Researcher: The target is a peptidase S24/S26A/S26B/S26C domain-containing protein: MLDSAASRVARGETVRFRPTGNSMVPLIRSRQLVTVAPVDKATLAVGDVVLARVAGTVYLHKVTAIAGERVQIGNNRGRINGWTSRDRIFGRCVEVDEAPFTNPGAR

The starting design is a 69-residue minibinder: MLERLLRRIERFREEVAGNERFRRKAYRLYREARRMIRNGGSSHSVFQLKMQLKELIYEYREYRRRQRQ

Predicted starting complex, target first:
Amino acid sequence: MLDSAASRVARGETVRFRPTGNSMVPLIRSRQLVTVAPVDKATLAVGDVVLARVAGTVYLHKVTAIAGERVQIGNNRGRINGWTSRDRIFGRCVEVDEAPFTNPGAR
Amino acid sequence: MLERLLRRIERFREEVAGNERFRRKAYRLYREARRMIRNGGSSHSVFQLKMQLKELIYEYREYRRRQRQ
């Protein structure tokens, strides 16, 4: 899922998908709909949630530090994935849908 | 979008009005939202402020949960 999304964003698409897991709570809860858009790499900032490759694995995690062309990626629970290059930052999260739908029972 | 975020911050400020720690934190977010309304904020900075609010609300709810135990 994330590898496909990364390829599409790297080609200039804005993608929408529902990531799973709890590593980004409360910023992104499991299966919330997120929108990830291509990013101008010069505008990256600490705190951005990005679609990035670190040591061969694609993550939807946050920028925790920036040092020149090097960007550190980590989850929202204190774990650091590692450093990568700006080239490996494919896109940035620009929306998280906050509206979980409840089943009303009416049809 | 920024107006809706400001209203969410204001509601949270009311919720935490009796807690000095969280009142101060919520006030900082409120000031930032007001500054963006006055000076123009980028859509990205508005999104980031929204994420900061989500984190603060979560922190407060964790605090409240632990106070009962």
């Amino acid at each position: 899922m994330l590898d496909s999304a990364a390829s599409r964003v790297a080609r200039g698409e804005t993608v929408r998908f529902r990531p799973t897991g709890n590593s980004m709570v409360p910023l992104i809860r499991s299966r919330q709909l997120v929108t990830v858009a291509p990013v101008d790499k010069a505008t990256l900032a600490v705190g951005d949630v990005v679609l990035a490759r670190v040591a061969g694995t694609v993550y939807l995690h946050k920028v925790t530090a920036i040092a020149g062309e090097r960007v550190q990626i980590g989850n929202n629970r204190g774990r650091i994935n590692g450093w990568t290059s700006r080239d490996r930052i494919f896109g940035r999260c620009v929306e998280v849908d906050e509206a979980p739908f409840t089943n009303p029972g009416a049809r | 979008m920024l107006e809706r975020l400001l209203r969410r911050i204001e509601r949270f400020r009311e919720e935490v009005a009796g807690n000095e720690r969280f009142r101060r934190k919520a006030y900082r977010l409120y000031r930032e939202a007001r500054r963006m309304i006055r000076n123009g904020g980028s859509s990205h900075s508005v999104f980031q402020l929204k994420m900061q609010l989500k984190e603060l609300i979560y922190e407060y709810r964790e605090y409240r949960r632990r106070q009962r135990q």

How does it sit?

Modeller: All structures and binding outcomes here are computed, not measured. The binder lays its third helix across the target's strands and loops. Binder H44 and Q48 hydrogen-bond to target D48, with H44 also touching R92, and binder F47 rests on the strand from C93 to V96. Binder K50 touches target E98, and M51 meets L27. Binder K54 forms a salt bridge with E98, lies against L27 and hydrogen-bonds to its backbone. Further along, binder E55 hydrogen-bonds to target N76, and Y58 covers V25 and P26.

Researcher: With that as the parent, is the K54F/E55A mutant a better binder?

Modeller: No, it is predicted to be far poorer. Phenylalanine cannot keep lysine's salt bridge to target E98, nor alanine the hydrogen bond to N76. No reliable pose emerges, and either swap could be responsible.

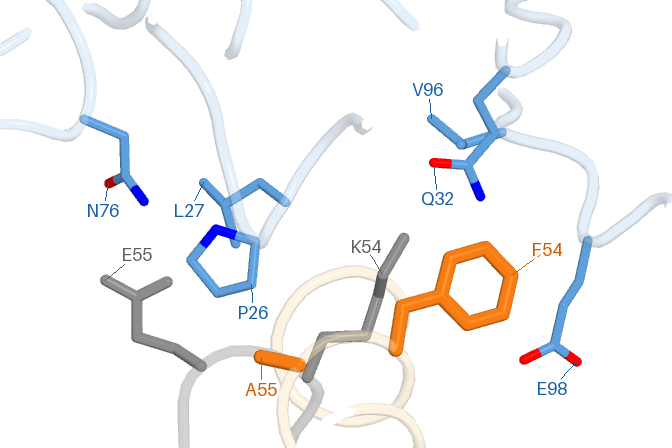
K54F/E55A near target P26, L27, N76 and E98, with old side chains gray, new ones orange and target residues blue. Only one of the repeated predictions is pictured each time, with dashes for its possible hydrogen bonds; only those that persist from model to model count as bonds in the text.

Researcher: What happens to binding with K54H alone?

Modeller: It probably deteriorates sharply, and the placement becomes uncertain. Histidine is shorter than lysine and mostly uncharged, so I infer that this position needs a long, positive side chain to reach target E98.

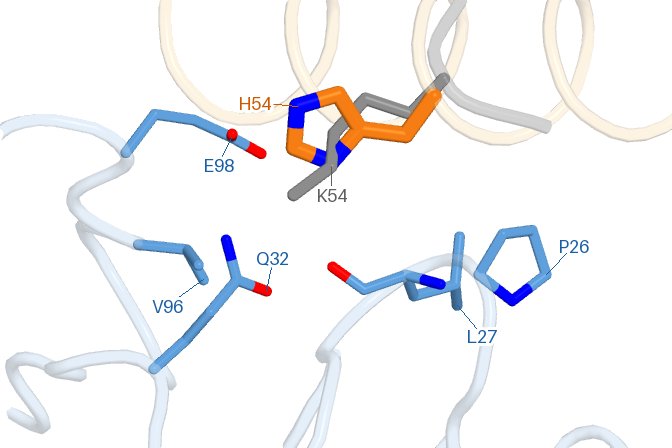
K54H near target L27, V96 and E98.

Researcher: Is E55L/Y58H stronger or weaker?

Modeller: Weaker in the prediction, with no dependable pose. Leucine cannot hydrogen-bond to target N76, and histidine offers V25 and P26 a smaller, more polar ring than tyrosine. Their effects can't be separated here.

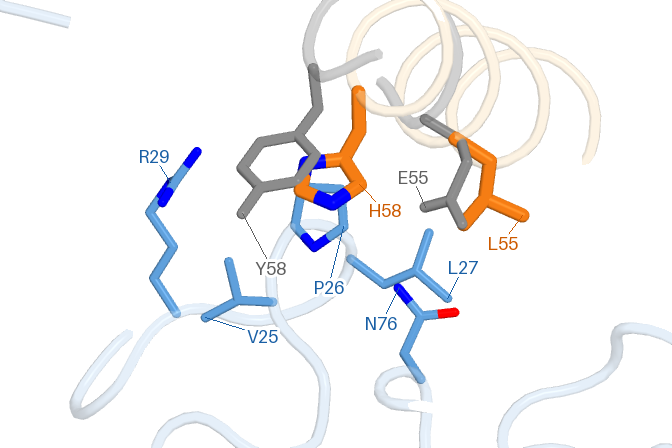
E55L/Y58H near target V25, P26 and N76.

Researcher: Does F47H/E55H bind better than the parent?

Modeller: No, it is expected to be much poorer, and it finds no settled position. A polar ring may suit target V94 and V96 less than phenylalanine does, and histidine may miss the bond to N76. Either could contribute.

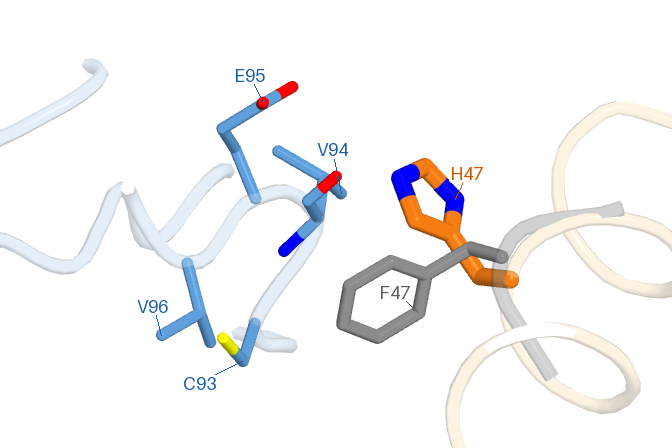
F47H beside target C93 to V96, with the mutant laid onto the parent's pose.

Researcher: What does E55L do by itself?

Modeller: Binding probably deteriorates greatly, with no trustworthy pose. This isolates position 55 and suggests that target N76 needs a hydrogen-bonding partner. Why the predicted loss is milder when Y58H accompanies it is unexplained.

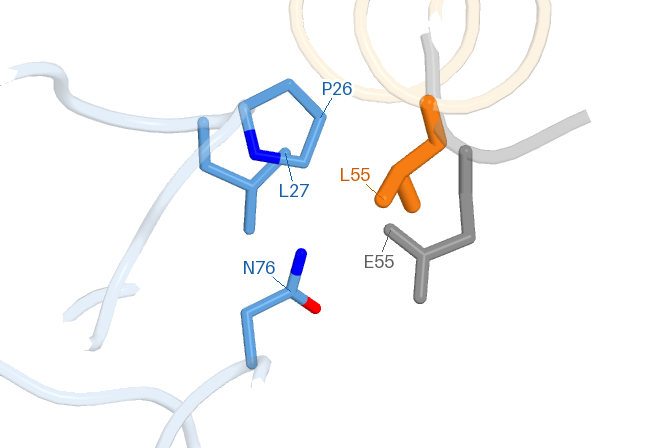
E55L near target P26, L27 and N76.

Researcher: Stronger or weaker for F47L/E55Q?

Modeller: Neither; the two designs are predicted to be about equal, so the parent stays. Leucine covers the same target stretch, C93 to V96, and glutamine keeps the hydrogen bond to N76. Binder Q48 also gains a bond to the target's G47 backbone, and M51 reaches V49. Preserving each position's chemistry seems to be tolerated.

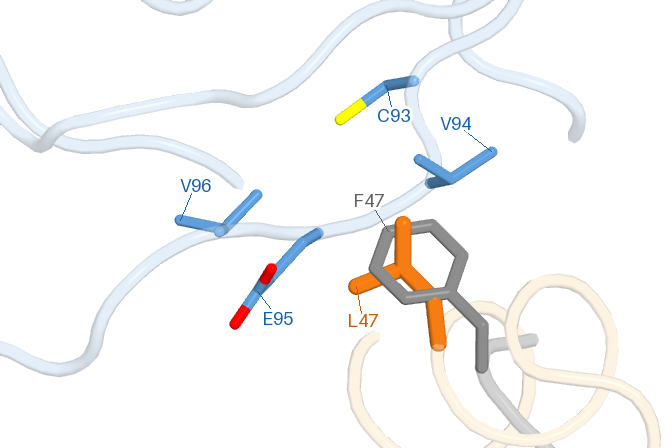
F47L beside target C93, V94, E95 and V96.

Researcher: Is the M51L mutant a better binder?

Modeller: Yes, it is predicted to be better, and it becomes the parent. Leucine meets target L27 just as methionine does, but is branched and less flexible, which may give a snugger hydrophobic fit. Binder K50 gains a hydrogen bond to the target's V96 backbone, while K54 loses its bond to the L27 backbone.

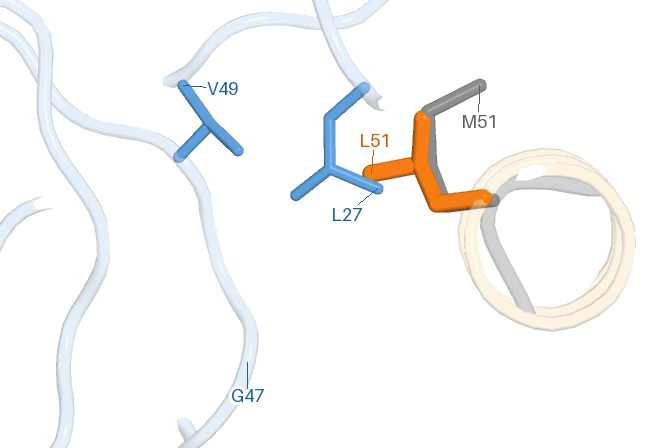
M51L near target L27, G47 and V49.

Researcher: What happens when that parent carries Q48K/E55K?

Modeller: Binding probably falls steeply, and no convincing pose remains. In the parent, binder Q48 bonds to target D48, while E55 touches P26 and bonds to N76. Lysine at 55 reverses the charge and cannot accept a hydrogen bond, a plausible cause, though Q48K may share the blame.

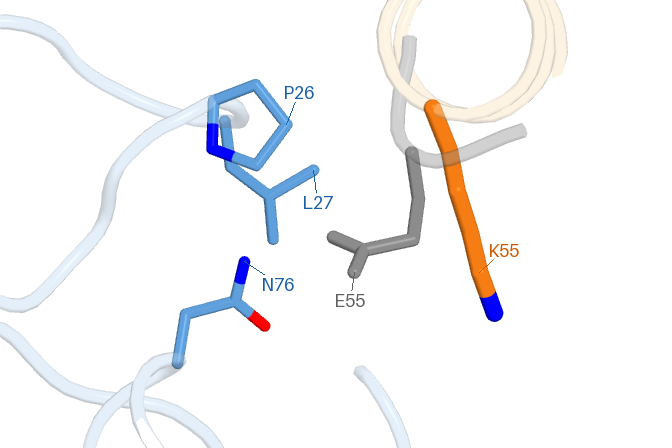
E55K near target P26, L27 and N76.

Researcher: Is H44Y stronger or weaker?

Modeller: Stronger, by prediction, and it is carried forward. Tyrosine keeps histidine's hydrogen bond to target D48 and its contact with R92, and also reaches V94. That added hydrophobic contact plausibly outweighs two lost hydrogen bonds, from binder Q48 to target D48 and from binder K50 to the target's V96 backbone.

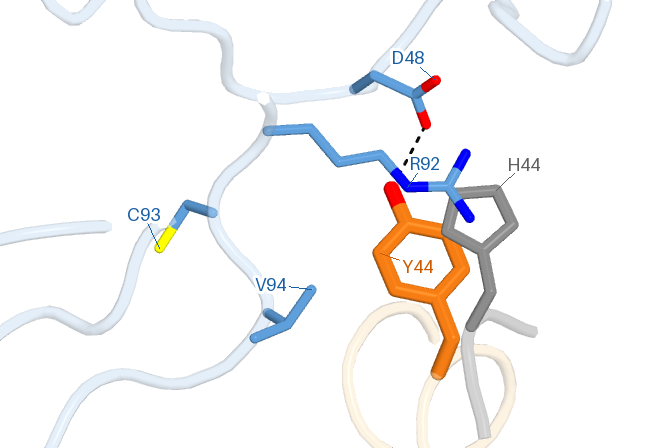
H44Y among target D48, R92 and V94.

Researcher: Does E55Q/E59D make a better binder than this parent?

Modeller: Yes, the prediction is better, so both swaps join the parent. Like glutamate, glutamine at 55 touches target P26 and bonds to N76, so the negative charge appears unnecessary. Binder Q48 gains a bond to the target's G47 backbone. Position 59 has no lasting target contact before or after, but neither swap can be credited alone.

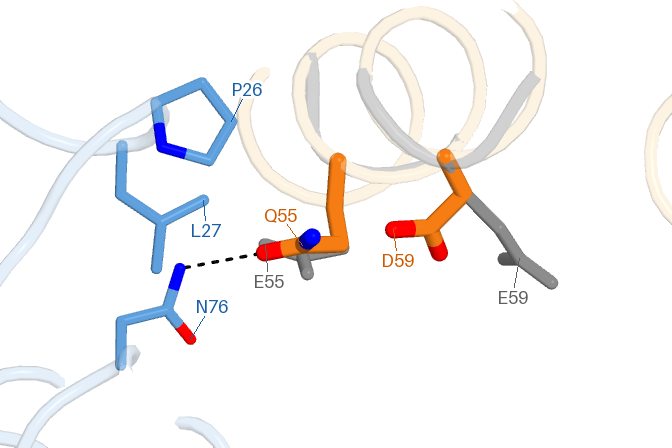
E55Q/E59D, with target P26, L27 and N76.

Researcher: What happens to binding with L6Y?

Modeller: It probably stays level, and the parent is kept. Position 6 lies on the binder's first helix, where neither leucine nor tyrosine engages the target.

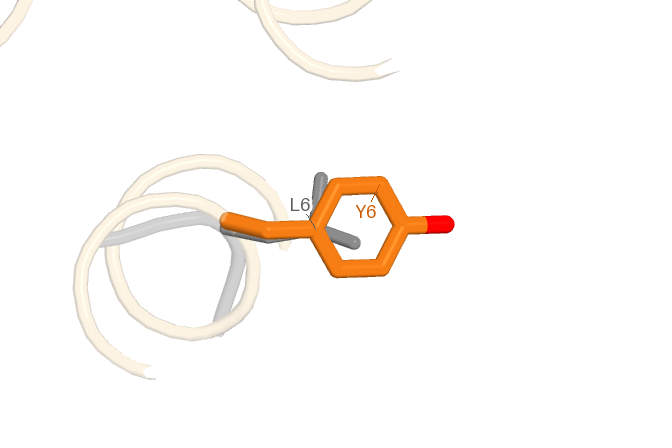
L6Y, with no target residue close enough to draw.

Researcher: Stronger or weaker with R35S?

Modeller: Neither; predicted binding is about equal, so the swap is left out. It removes a positive charge from the binder's second helix, but neither residue holds a contact with the target.

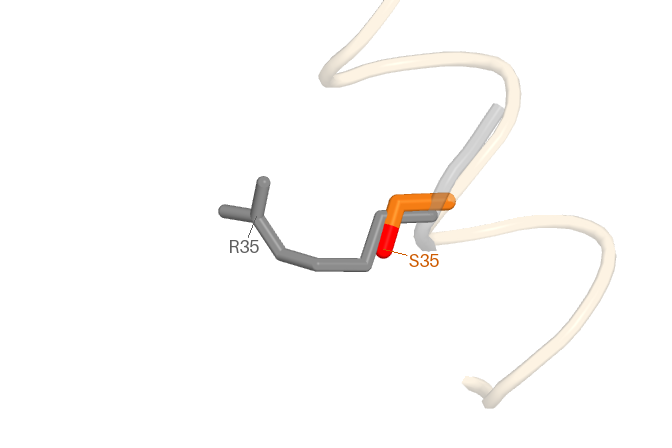
R35S, with no target residue in range.

Researcher: Is Y58N an improvement on the parent?

Modeller: No, it is modelled as a poorer binder. Tyrosine covers both target V25 and P26, whereas the small, polar asparagine touches only P26. This nonpolar loop patch seems to favor a broad ring.

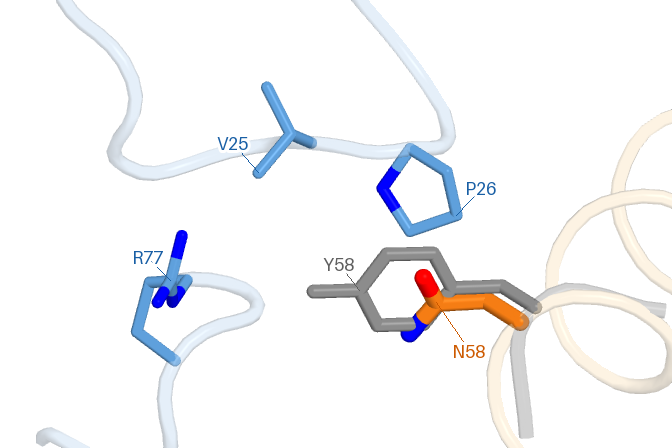
Y58N near target V25, P26 and R77.

Researcher: How does binding respond to E10Q?

Modeller: It probably stays level, leaving the parent unchanged. The swap neutralizes a charge on the binder's first helix, with no stable target contact either way.

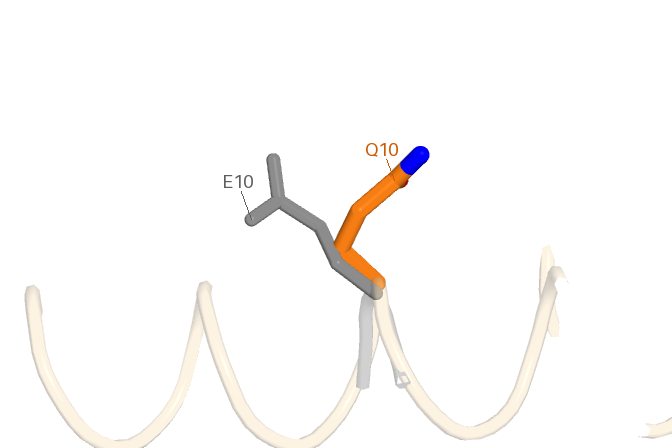
E10Q, with no target residue nearby.

Researcher: Is Y44E stronger or weaker?

Modeller: Far weaker, as computed. Glutamate forms a salt bridge with target R92, but gives up tyrosine's hydrogen bond to D48 and its packing against R92 and V94. It also brings a negative charge near D48. One new ion pair apparently cannot replace a ring that both packs and donates a hydrogen bond.

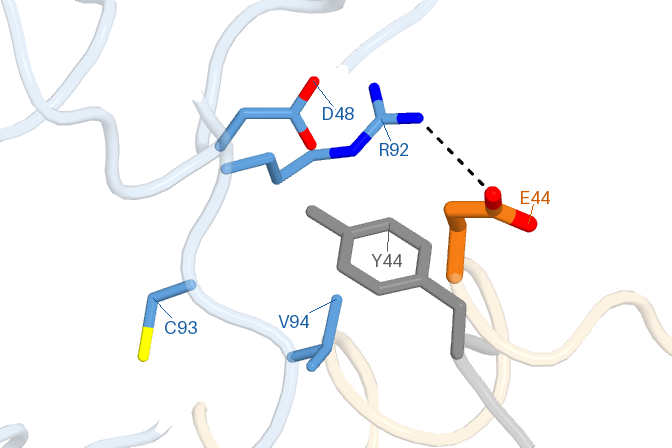
Y44E among target D48, R92 and V94.

Researcher: Does R34E give a better binder?

Modeller: No, it is predicted to be on par, and the parent stands. Even a charge reversal matters little at this second-helix position, presumably because neither side chain engages the target.

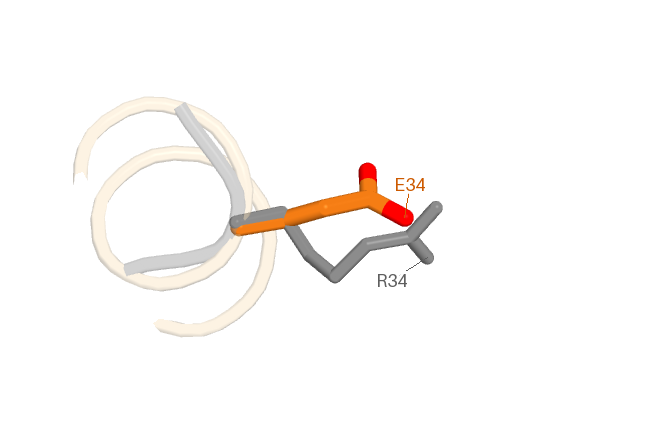
R34E, with no target residue close enough to show.

Researcher: What happens with L6Y/R31L?

Modeller: Binding probably holds level, and neither swap is kept. These positions, on the binder's first and second helices, stay off the interface. Binder Q48 loses its bond to the target's G47 backbone, which suggests that bond is dispensable.

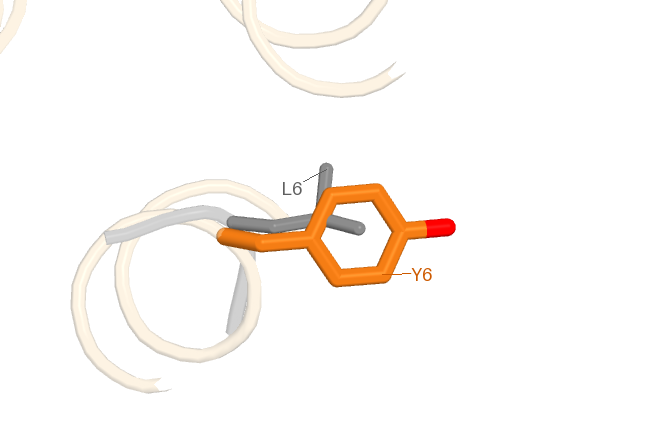
L6Y in the L6Y/R31L mutant, with no target residue in range.

Researcher: Stronger or weaker for L6Y/Q48R?

Modeller: Neither; they are expected to be about equal, so the parent remains. Binder Y6 still has no target partner. Arginine at 48 trades glutamine's bond to the target's G47 backbone for one to the V46 backbone, lies against G47 and forms a salt bridge with D48. These added contacts bring no predicted gain, perhaps because exposed charges are already well satisfied by water.

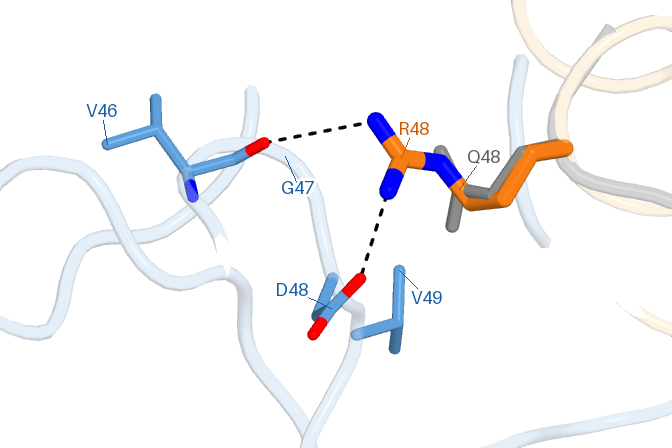
Q48R near target V46, G47 and D48.

Researcher: Is F47N a better binder than the parent?

Modeller: No, it is predicted to be far poorer. Asparagine still touches target V94 and E95, and both it and binder K50 gain hydrogen bonds to the V96 backbone. But phenylalanine's packing on target C93 and V96 is gone. Since leucine is tolerated here alongside E55Q, hydrophobic coverage seems to matter more than polar bonds.

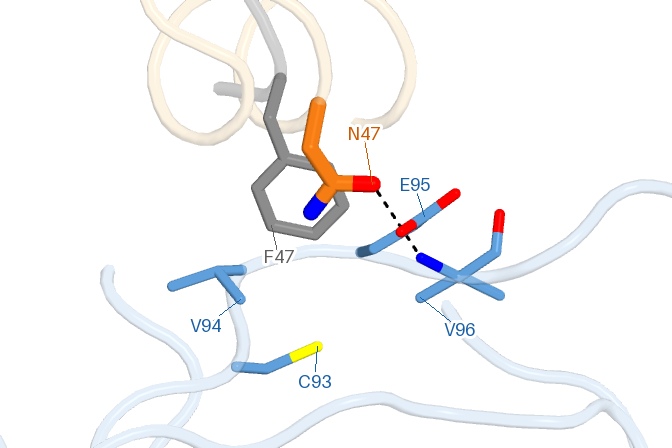
F47N beside target C93, V94, E95 and V96.

Researcher: Which design comes out best overall?

Modeller: The one carrying H44Y/M51L/E55Q/E59D, which has a confidently modelled interface and is predicted to bind far better than the starting design: MLERLLRRIERFREEVAGNERFRRKAYRLYREARRMIRNGGSSYSVFQLKLQLKQLIYDYREYRRRQRQ

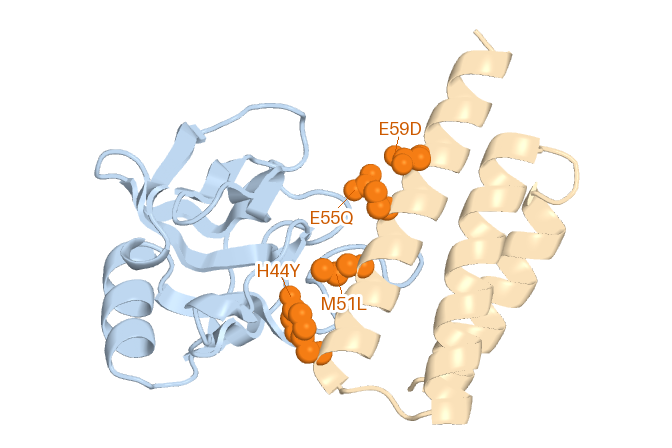
The final complex, with the target pale blue, the binder pale orange and the side chains that differ from the start as orange spheres.

Researcher: What does this target want from a binder?

Modeller: The predictions favor one helix face that combines hydrophobic packing with a few well-placed polar groups. At binder position 44, they favor tyrosine, bonding to target D48 while resting on R92 and V94. Position 47 suits a large hydrophobic side chain over target C93 to V96, position 51 a leucine against L27, and position 58 a broad ring over V25 and P26.

Among the binder's polar positions, they favor lysine at 54, paired with target E98, and glutamine or glutamate at 55, bonding to N76. Binder K50 pairs with target E95 in the final design, though it is never varied. Position 48 accepts glutamine or arginine, and the swaps tried on the first two helices make little difference.

They argue against asparagine at 47 or 58, glutamate at 44, histidine at 54 and leucine at 55. Above all, they disfavor giving up hydrophobic coverage for an extra hydrogen bond or salt bridge.